Designing an antibody against an MgtE intracellular domain

The starting design is an antibody Fv modeled against the magnesium transporter MgtE intracellular domain-containing protein from a Bacilli bacterium. Structures and outcomes here are computed, not measured, so every statement about binding is a prediction from a modeled interface.

Target: MDIKKIIPFLDDESLNLLVDKALEGKISESELVYALPFLSQEHITKVYQAIVEKRITFKIEVLLPFMSEALVEDLYSKVINKETDIIDEAVILPFLKPDKIKSMFINYINKL

Starting design: VH: EVQLQESGAELMKPGASVKISCKATGYTDTDGYTEWIKQRPGHSLEWIGEIKISEGKTYYNEKVKGKVTFTADASSNTAYMQLSSLTSEDSAVYYCAREDGIFEYWGQGTTLTVSS VL: DIELTQSPATLSVTPGDSVSLSCRASQSVKKALHWYQQKSHESPRLLIKYVGMKISGIPSRFSGSGSGTDFTLSINSVETEDFGVYFCQQTLIDPYTFGGGTKLDIK

The predicted pose of the binder on its target:
Amino acid sequence: MDIKKIIPFLDDESLNLLVDKALEGKISESELVYALPFLSQEHITKVYQAIVEKRITFKIEVLLPFMSEALVEDLYSKVINKETDIIDEAVILPFLKPDKIKSMFINYINKL
Amino acid sequence: EVQLQESGAELMKPGASVKISCKATGYTDTDGYTEWIKQRPGHSLEWIGEIKISEGKTYYNEKVKGKVTFTADASSNTAYMQLSSLTSEDSAVYYCAREDGIFEYWGQGTTLTVSS
Amino acid sequence: DIELTQSPATLSVTPGDSVSLSCRASQSVKKALHWYQQKSHESPRLLIKYVGMKISGIPSRFSGSGSGTDFTLSINSVETEDFGVYFCQQTLIDPYTFGGGTKLDIK
Repeated sequence: MDIKKIIPFLDDESLNLLVDKALEGKISESELVYALPFLSQEHITKVYQAIVEKRITFKIEVLLPFMSEALVEDLYSKVINKETDIIDEAVILPFLKPDKIKSMFINYINKL
Repeated sequence: EVQLQESGAELMKPGASVKISCKATGYTDTDGYTEWIKQRPGHSLEWIGEIKISEGKTYYNEKVKGKVTFTADASSNTAYMQLSSLTSEDSAVYYCAREDGIFEYWGQGTTLTVSS
Repeated sequence: DIELTQSPATLSVTPGDSVSLSCRASQSVKKALHWYQQKSHESPRLLIKYVGMKISGIPSRFSGSGSGTDFTLSINSVETEDFGVYFCQQTLIDPYTFGGGTKLDIK
């Protein structure tokens, strides 16, 4: 079965199973990329957490276009505070809103 | 570095058949697909279909059924596209591309001219 | 098949101008929308995948936005090397389809 061709037709229960297998390391990065446009924010959050916690080895950059504002902000915060080194902070910046960049900068400079 | 090298330009008569090759070199995902794209002069890009080189599995755009046949040689990482019963409508540049439906790597294009 | 409609068909600008190129899908393609540049006598070049993810080496003046059915490629301060034709592509459902292109010409 070519899973990449089936993904657009999967129901929510089937997508849950796909994500569960991805979290077990049993789905290739290529297969996961094909699924990303169909995944819920709950699914994206689970995959994000697994990558940040190093439970799976997918590149976080692959997820960026599909991440919510909250997740992008969480990732940026972790990188800036040196809680993770999985991605260069400059790669994250295009996905942050200008107002949020400003508020993060103000918080940073005021704590010096 | 991934490179896709297509076979050279072809001048063909109506009714003939032609086979275009696309050889991939460098680090390539053998689990991915080689894509074929047609571009007639002054027209947009048209997806012809794809082949998974490792398995020989093919998918065709419905519009090209009966015109096009994909084959592959996994040992040489080479995909082939054969066009049959050529007409002037087949005159175009044909590209191969990779990977996985998002075309990051492109061949240089093969110009096919079908003239009476 | 998902039809992608690009507008305008041609956009004539002077270097230094900023432009926006539109791509509209006949049905939602979610975020599976990509942008290519094609210069005269060259293969297409992938600029942006998944609406806004810029490919390595693509200048910062390029950006993409949108979702669902309406998408935009923006070029801030056009340079002479940017002239050519721009295509959008969807990869949500087979057959993968391209827009008709927007030609970016020097005024």

Numbering runs sequentially along each chain, not by an antibody scheme. The heavy chain makes mostly polar contacts with target D2, K4, K5 and S30. The light chain covers a largely hydrophobic patch around target V33, P37, F38, P65 and F66, and light-chain D94 forms a salt bridge with target K5. Each step is compared with the parent, the best design so far.

1. What does light-chain K30S + Y50L do? The variant is predicted to bind worse. In the parent, K30 rests on target P37, and Y50 on target V33, P65 and F66. Shorter side chains may cover this patch less well, but the variant's pose is uncertain.

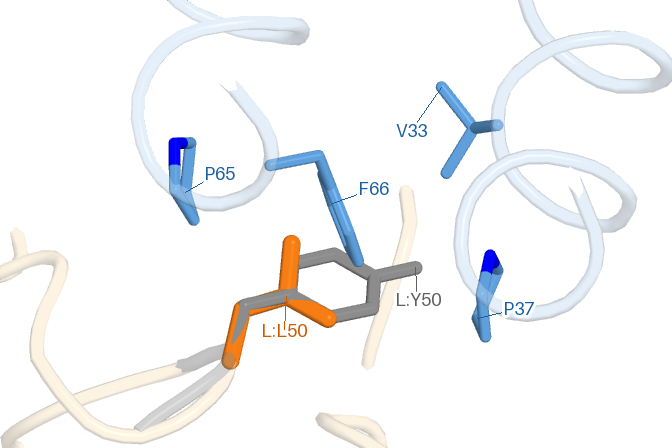
Light-chain Y50L overlaid on the parent's pose near target V33, P65 and F66, with the old side chain gray, the new one orange and target residues blue. The close-ups each come from a single predicted structure, whose polar contacts are dashed; the text follows the consensus of the predictions, so the two can differ.

2. How does heavy-chain Y33I + light-chain Y50I fare? Predicted affinity is lower, with no reliable pose. Isoleucine cannot make Y33's hydrogen bond to target D2, and lacks the flat ring that Y50 lays on the hydrophobic patch. Either loss could matter.

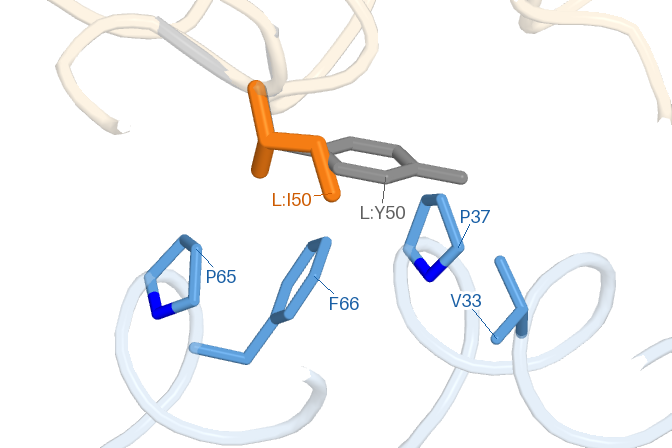
Light-chain Y50I overlaid on the parent's pose near target V33, P65 and F66.

3. What comes of light-chain L92F + Y96N? This is a poorer predicted binder. L92 sits against target F38, while Y96 only grazes target K5 and Y34. Phenylalanine might crowd the first site, but without a dependable pose that is conjecture.

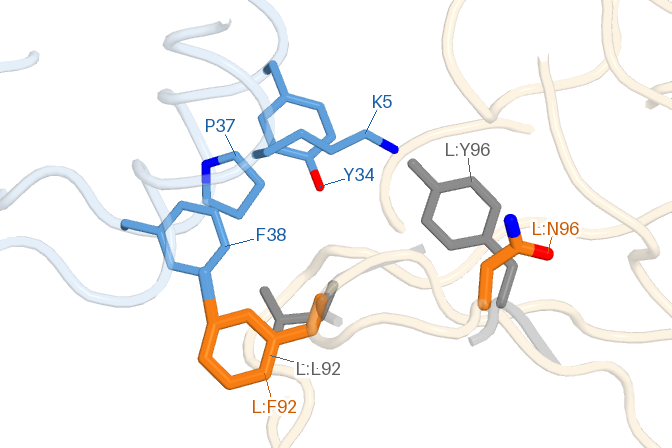
Light-chain L92F + Y96N with target K5, Y34, P37 and F38.

4. And heavy-chain Y59R + light-chain I93L? Predicted binding is reduced, and the placement is uncertain. Y59 hydrogen-bonds to target D2 and leans on target K5, so arginine puts a positive charge near a lysine, plausibly at a cost. I93 only brushes target P8.

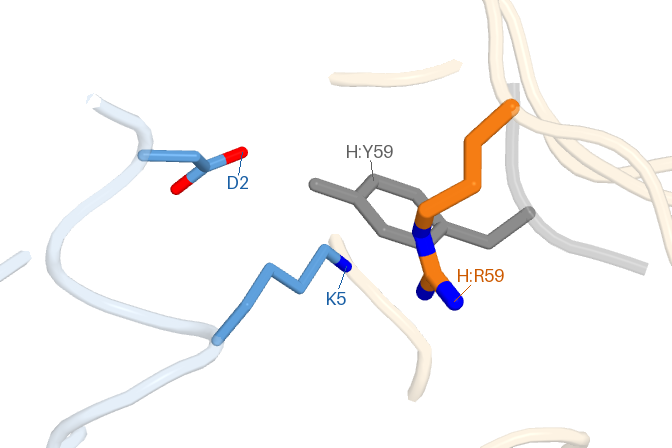
Heavy-chain Y59R with target D2 and K5.

5. What about heavy-chain Y59I + light-chain L92V? The pair is predicted to bind worse and yields no trustworthy pose. Valine shortens the side chain facing target F38. Isoleucine, like arginine before it, removes Y59's ring and hydroxyl, which may be what suits target D2 and K5.

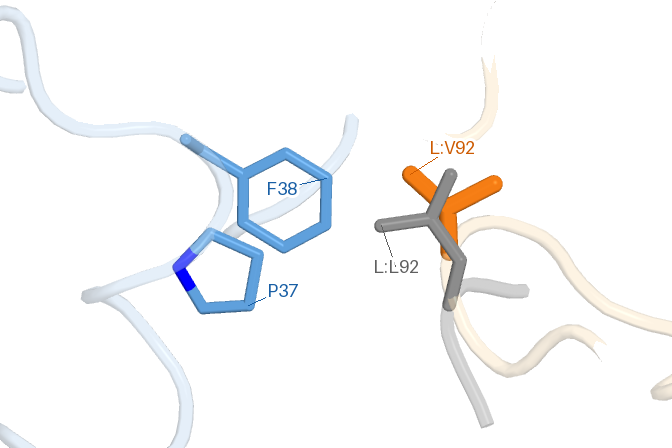
Light-chain L92V with target P37 and F38.

6. What follows from heavy-chain D31A + G32K? Predicted affinity drops. D31 only skims target K4, and G32 makes no lasting contact. Removing an acid and adding a base near that lysine could be unfavorable, though the pose is too uncertain to tell.

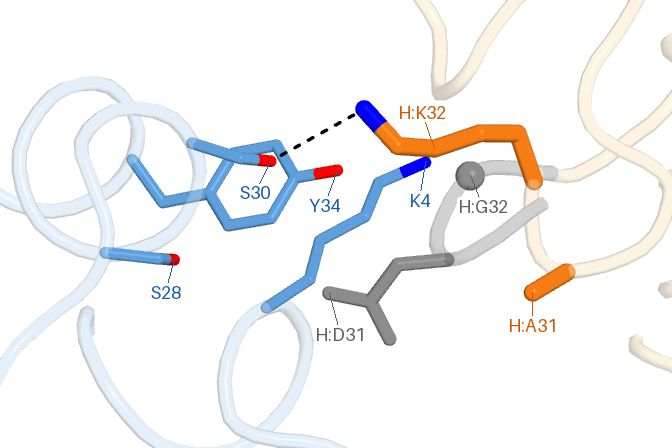
Heavy-chain D31A + G32K with target K4, S28, S30 and Y34.

7. How does light-chain M53L + L92V compare? It is predicted to bind far better and becomes the parent. M53 lay against target E61 and P65; L53 keeps E61 and reaches target V62 and F95, suggesting a better hydrophobic fit. V92 still meets target F38. Light-chain I93 gains target F9, while heavy-chain K57 leaves target D2. L92V also appeared in step 5 with a different partner, so neither edit can be credited alone.

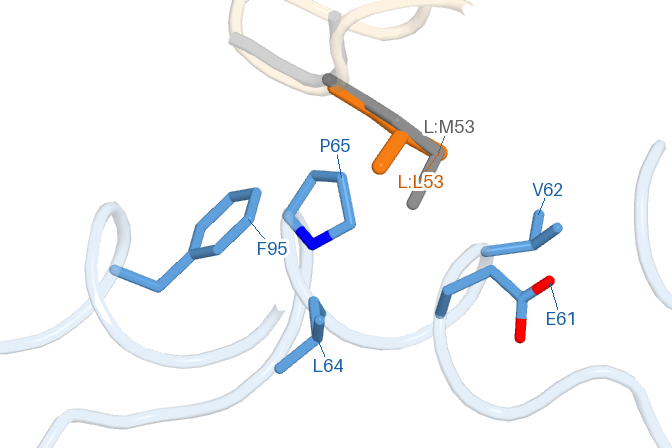
Light-chain M53L with target E61, V62, P65 and F95.

8. What happens with heavy-chain G101P + light-chain Y96W? Predicted binding is sharply reduced. P101 touches target V33 and Y34, and W96 presses on that same Y34, but G101's backbone hydrogen bond to it disappears. Heavy-chain Y59 also loses its bond to target D2, and light-chain I93 leaves target F9. The added bulk seems not to repay these losses.

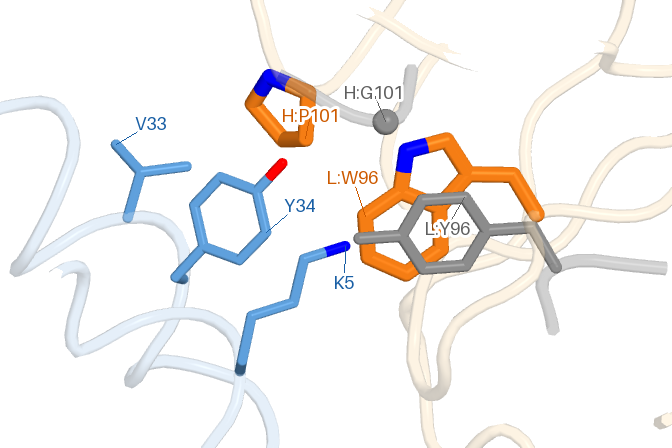
Heavy-chain G101P + light-chain Y96W with target K5, V33 and Y34.

9. Where does heavy-chain Y33A + light-chain L53V lead? To a much poorer predicted binder, without a reliable pose. Alanine cannot reproduce Y33's hydrogen bond to target D2 or its reach to target K4. Valine may be too short to span target E61, V62 and F95 as L53 does.

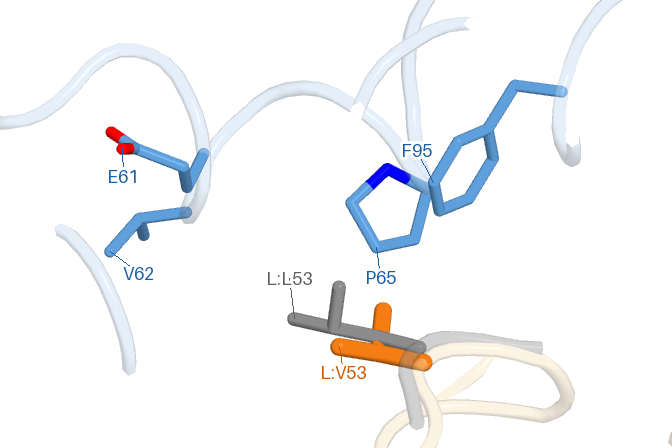
Light-chain L53V with target E61, V62, P65 and F95.

10. What does heavy-chain D100A + light-chain G52N bring? Predicted affinity is much lower, and the pose is unresolved. D100 hydrogen-bonds to target S30 and, through a backbone bond, to target Y34; alanine removes its polar side chain. G52 lies just within reach of target F95, where asparagine may not fit.

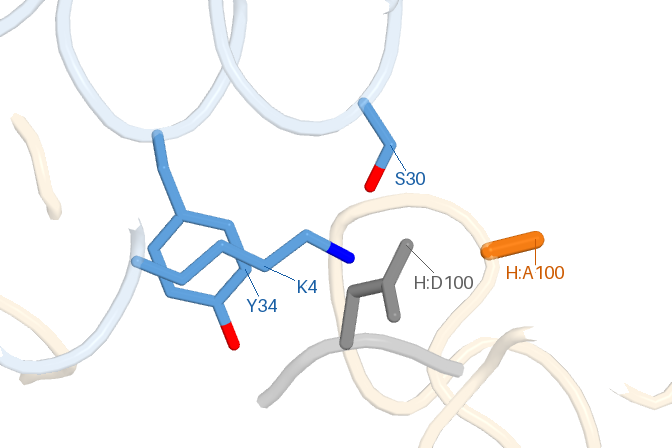
Heavy-chain D100A overlaid on the parent's pose near target K4, S30 and Y34.

11. And light-chain L53N + V92I? This variant is predicted to bind far worse and cannot be placed with confidence. Polar asparagine is probably a poor match for target V62 and F95, while isoleucine adds bulk beside target F38. Their effects cannot be separated.

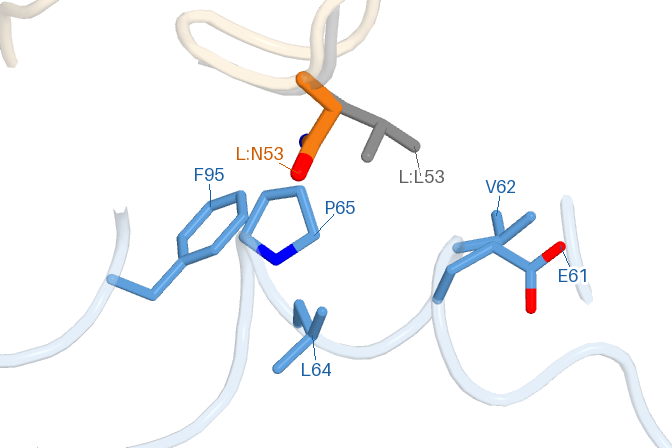
Light-chain L53N overlaid on the parent's pose near target E61, V62 and F95.

12. How does heavy-chain E99W + I102Y turn out? Predicted binding is improved, and both edits carry forward. Neither old residue held a steady contact; now W99 lies against target V33 and Y34, and Y102 against target K59. The rings appear to fill unused space. Heavy-chain Y33 also settles against target D2 and Y34, and light-chain Y96 hydrogen-bonds to target K5, although light-chain L53 slips off target F95.

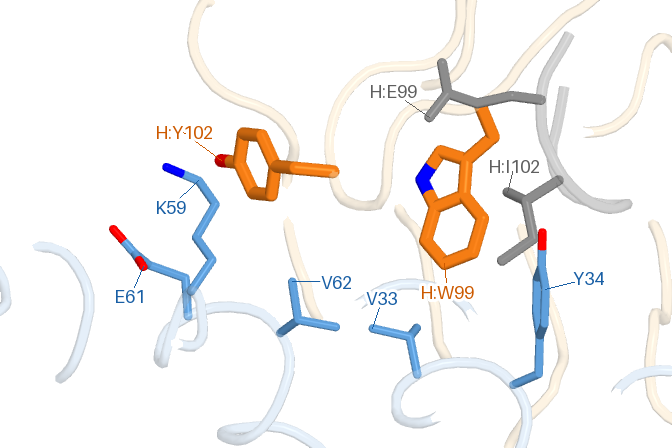
Heavy-chain E99W + I102Y with target V33, Y34 and K59.

13. What is the effect of heavy-chain G101M + light-chain Y50H? Predicted affinity is lower. M101 reaches target E29 and K59, where glycine only grazed target V33 and V62. H50 keeps target P65 and F66 but gives up V33 and V62, perhaps because its ring is smaller and more polar. Heavy-chain W99 also loses target V33, and heavy-chain Y33 loses its packing against target D2 and Y34.

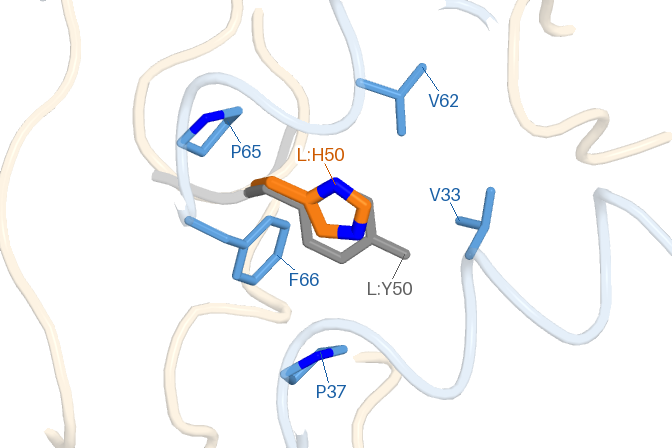
Light-chain Y50H with target V33, V62, P65 and F66.

14. What about heavy-chain T30K + light-chain K54A? The result is a better predicted binder and becomes the parent. Neither position steadily touches the target, before or after. Light-chain L53 regains target F95, possibly helped by its smaller neighbor, but the contacts do not clearly explain the gain.

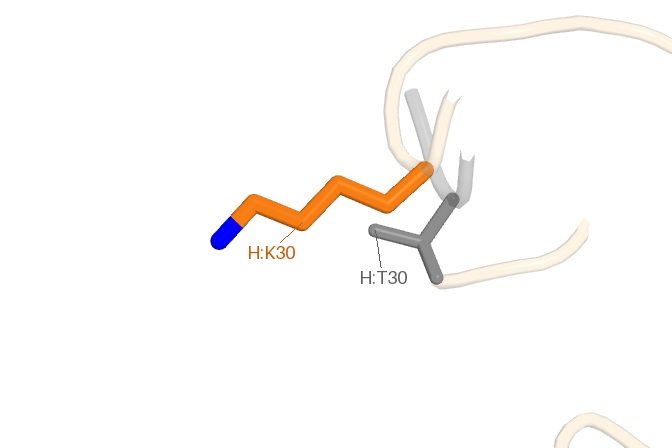
Heavy-chain T30K, with no target residue close enough to draw.

15. How does heavy-chain Y33Q + light-chain Y96S fare? It is predicted to bind far worse. Y33 bonded to target D2 and nestled against target K4 and Y34; Q33 merely brushes D2 and K4. S96 loses Y96's contact with K4 and its bond to target K5. Heavy-chain E35's salt bridge to target K4 and heavy-chain D29's bond to target S30 also go. These losses apparently outweigh relief of the like-charge pairing between heavy-chain D31 and target E31.

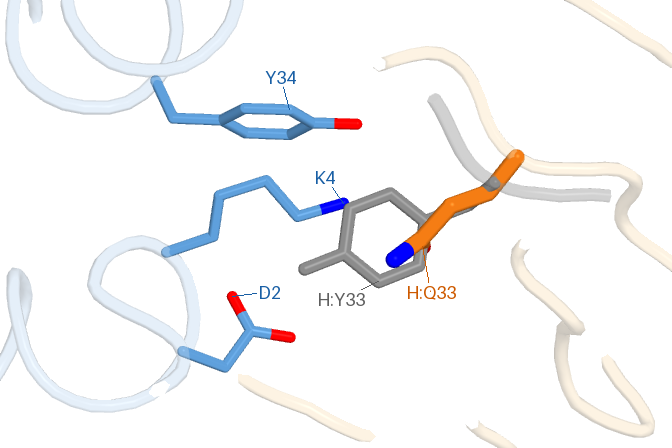
Heavy-chain Y33Q with target D2, K4 and Y34.

The best design comes from step 14. It carries heavy-chain T30K + E99W + I102Y and light-chain M53L + K54A + L92V, has a confidently modeled interface, and is predicted to bind far better than the start.

Final design: VH: EVQLQESGAELMKPGASVKISCKATGYTDKDGYTEWIKQRPGHSLEWIGEIKISEGKTYYNEKVKGKVTFTADASSNTAYMQLSSLTSEDSAVYYCARWDGYFEYWGQGTTLTVSS VL: DIELTQSPATLSVTPGDSVSLSCRASQSVKKALHWYQQKSHESPRLLIKYVGLAISGIPSRFSGSGSGTDFTLSINSVETEDFGVYFCQQTVIDPYTFGGGTKLDIK

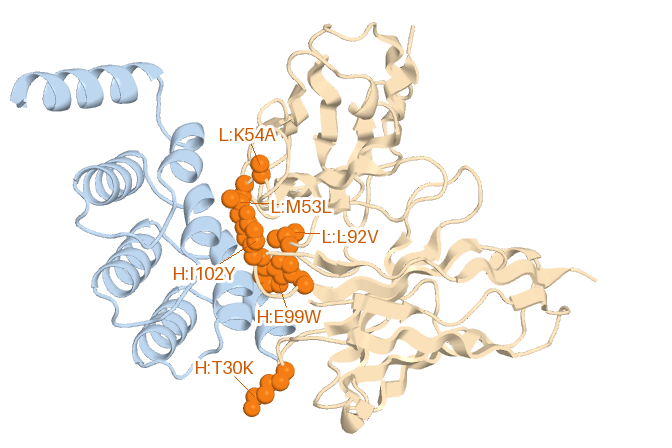
The whole final complex, with the target pale blue, the binder pale orange and side chains that differ from the start as orange spheres.

What does this target want? Since edits came in pairs, the preferences are inferences. Around target D2, K4 and K5, the predictions favor tyrosines that both pack and hydrogen-bond, at heavy-chain 33 and 59 and light-chain 96. Acids at heavy-chain 35 and 50 and light-chain 94 complement the two lysines.

On the hydrophobic patch, the predictions favor light-chain Y50 over target V33, V62, P65 and F66, light-chain L53 against target V62 and F95, and a compact light-chain V92 beside target F38. Aromatic rings at heavy-chain 99 and 102 extend coverage to target Y34 and K59.

They weigh against replacing those tyrosines, shortening light-chain L53 or making it polar, enlarging heavy-chain G101, and stripping the acids from heavy-chain 31 or 100.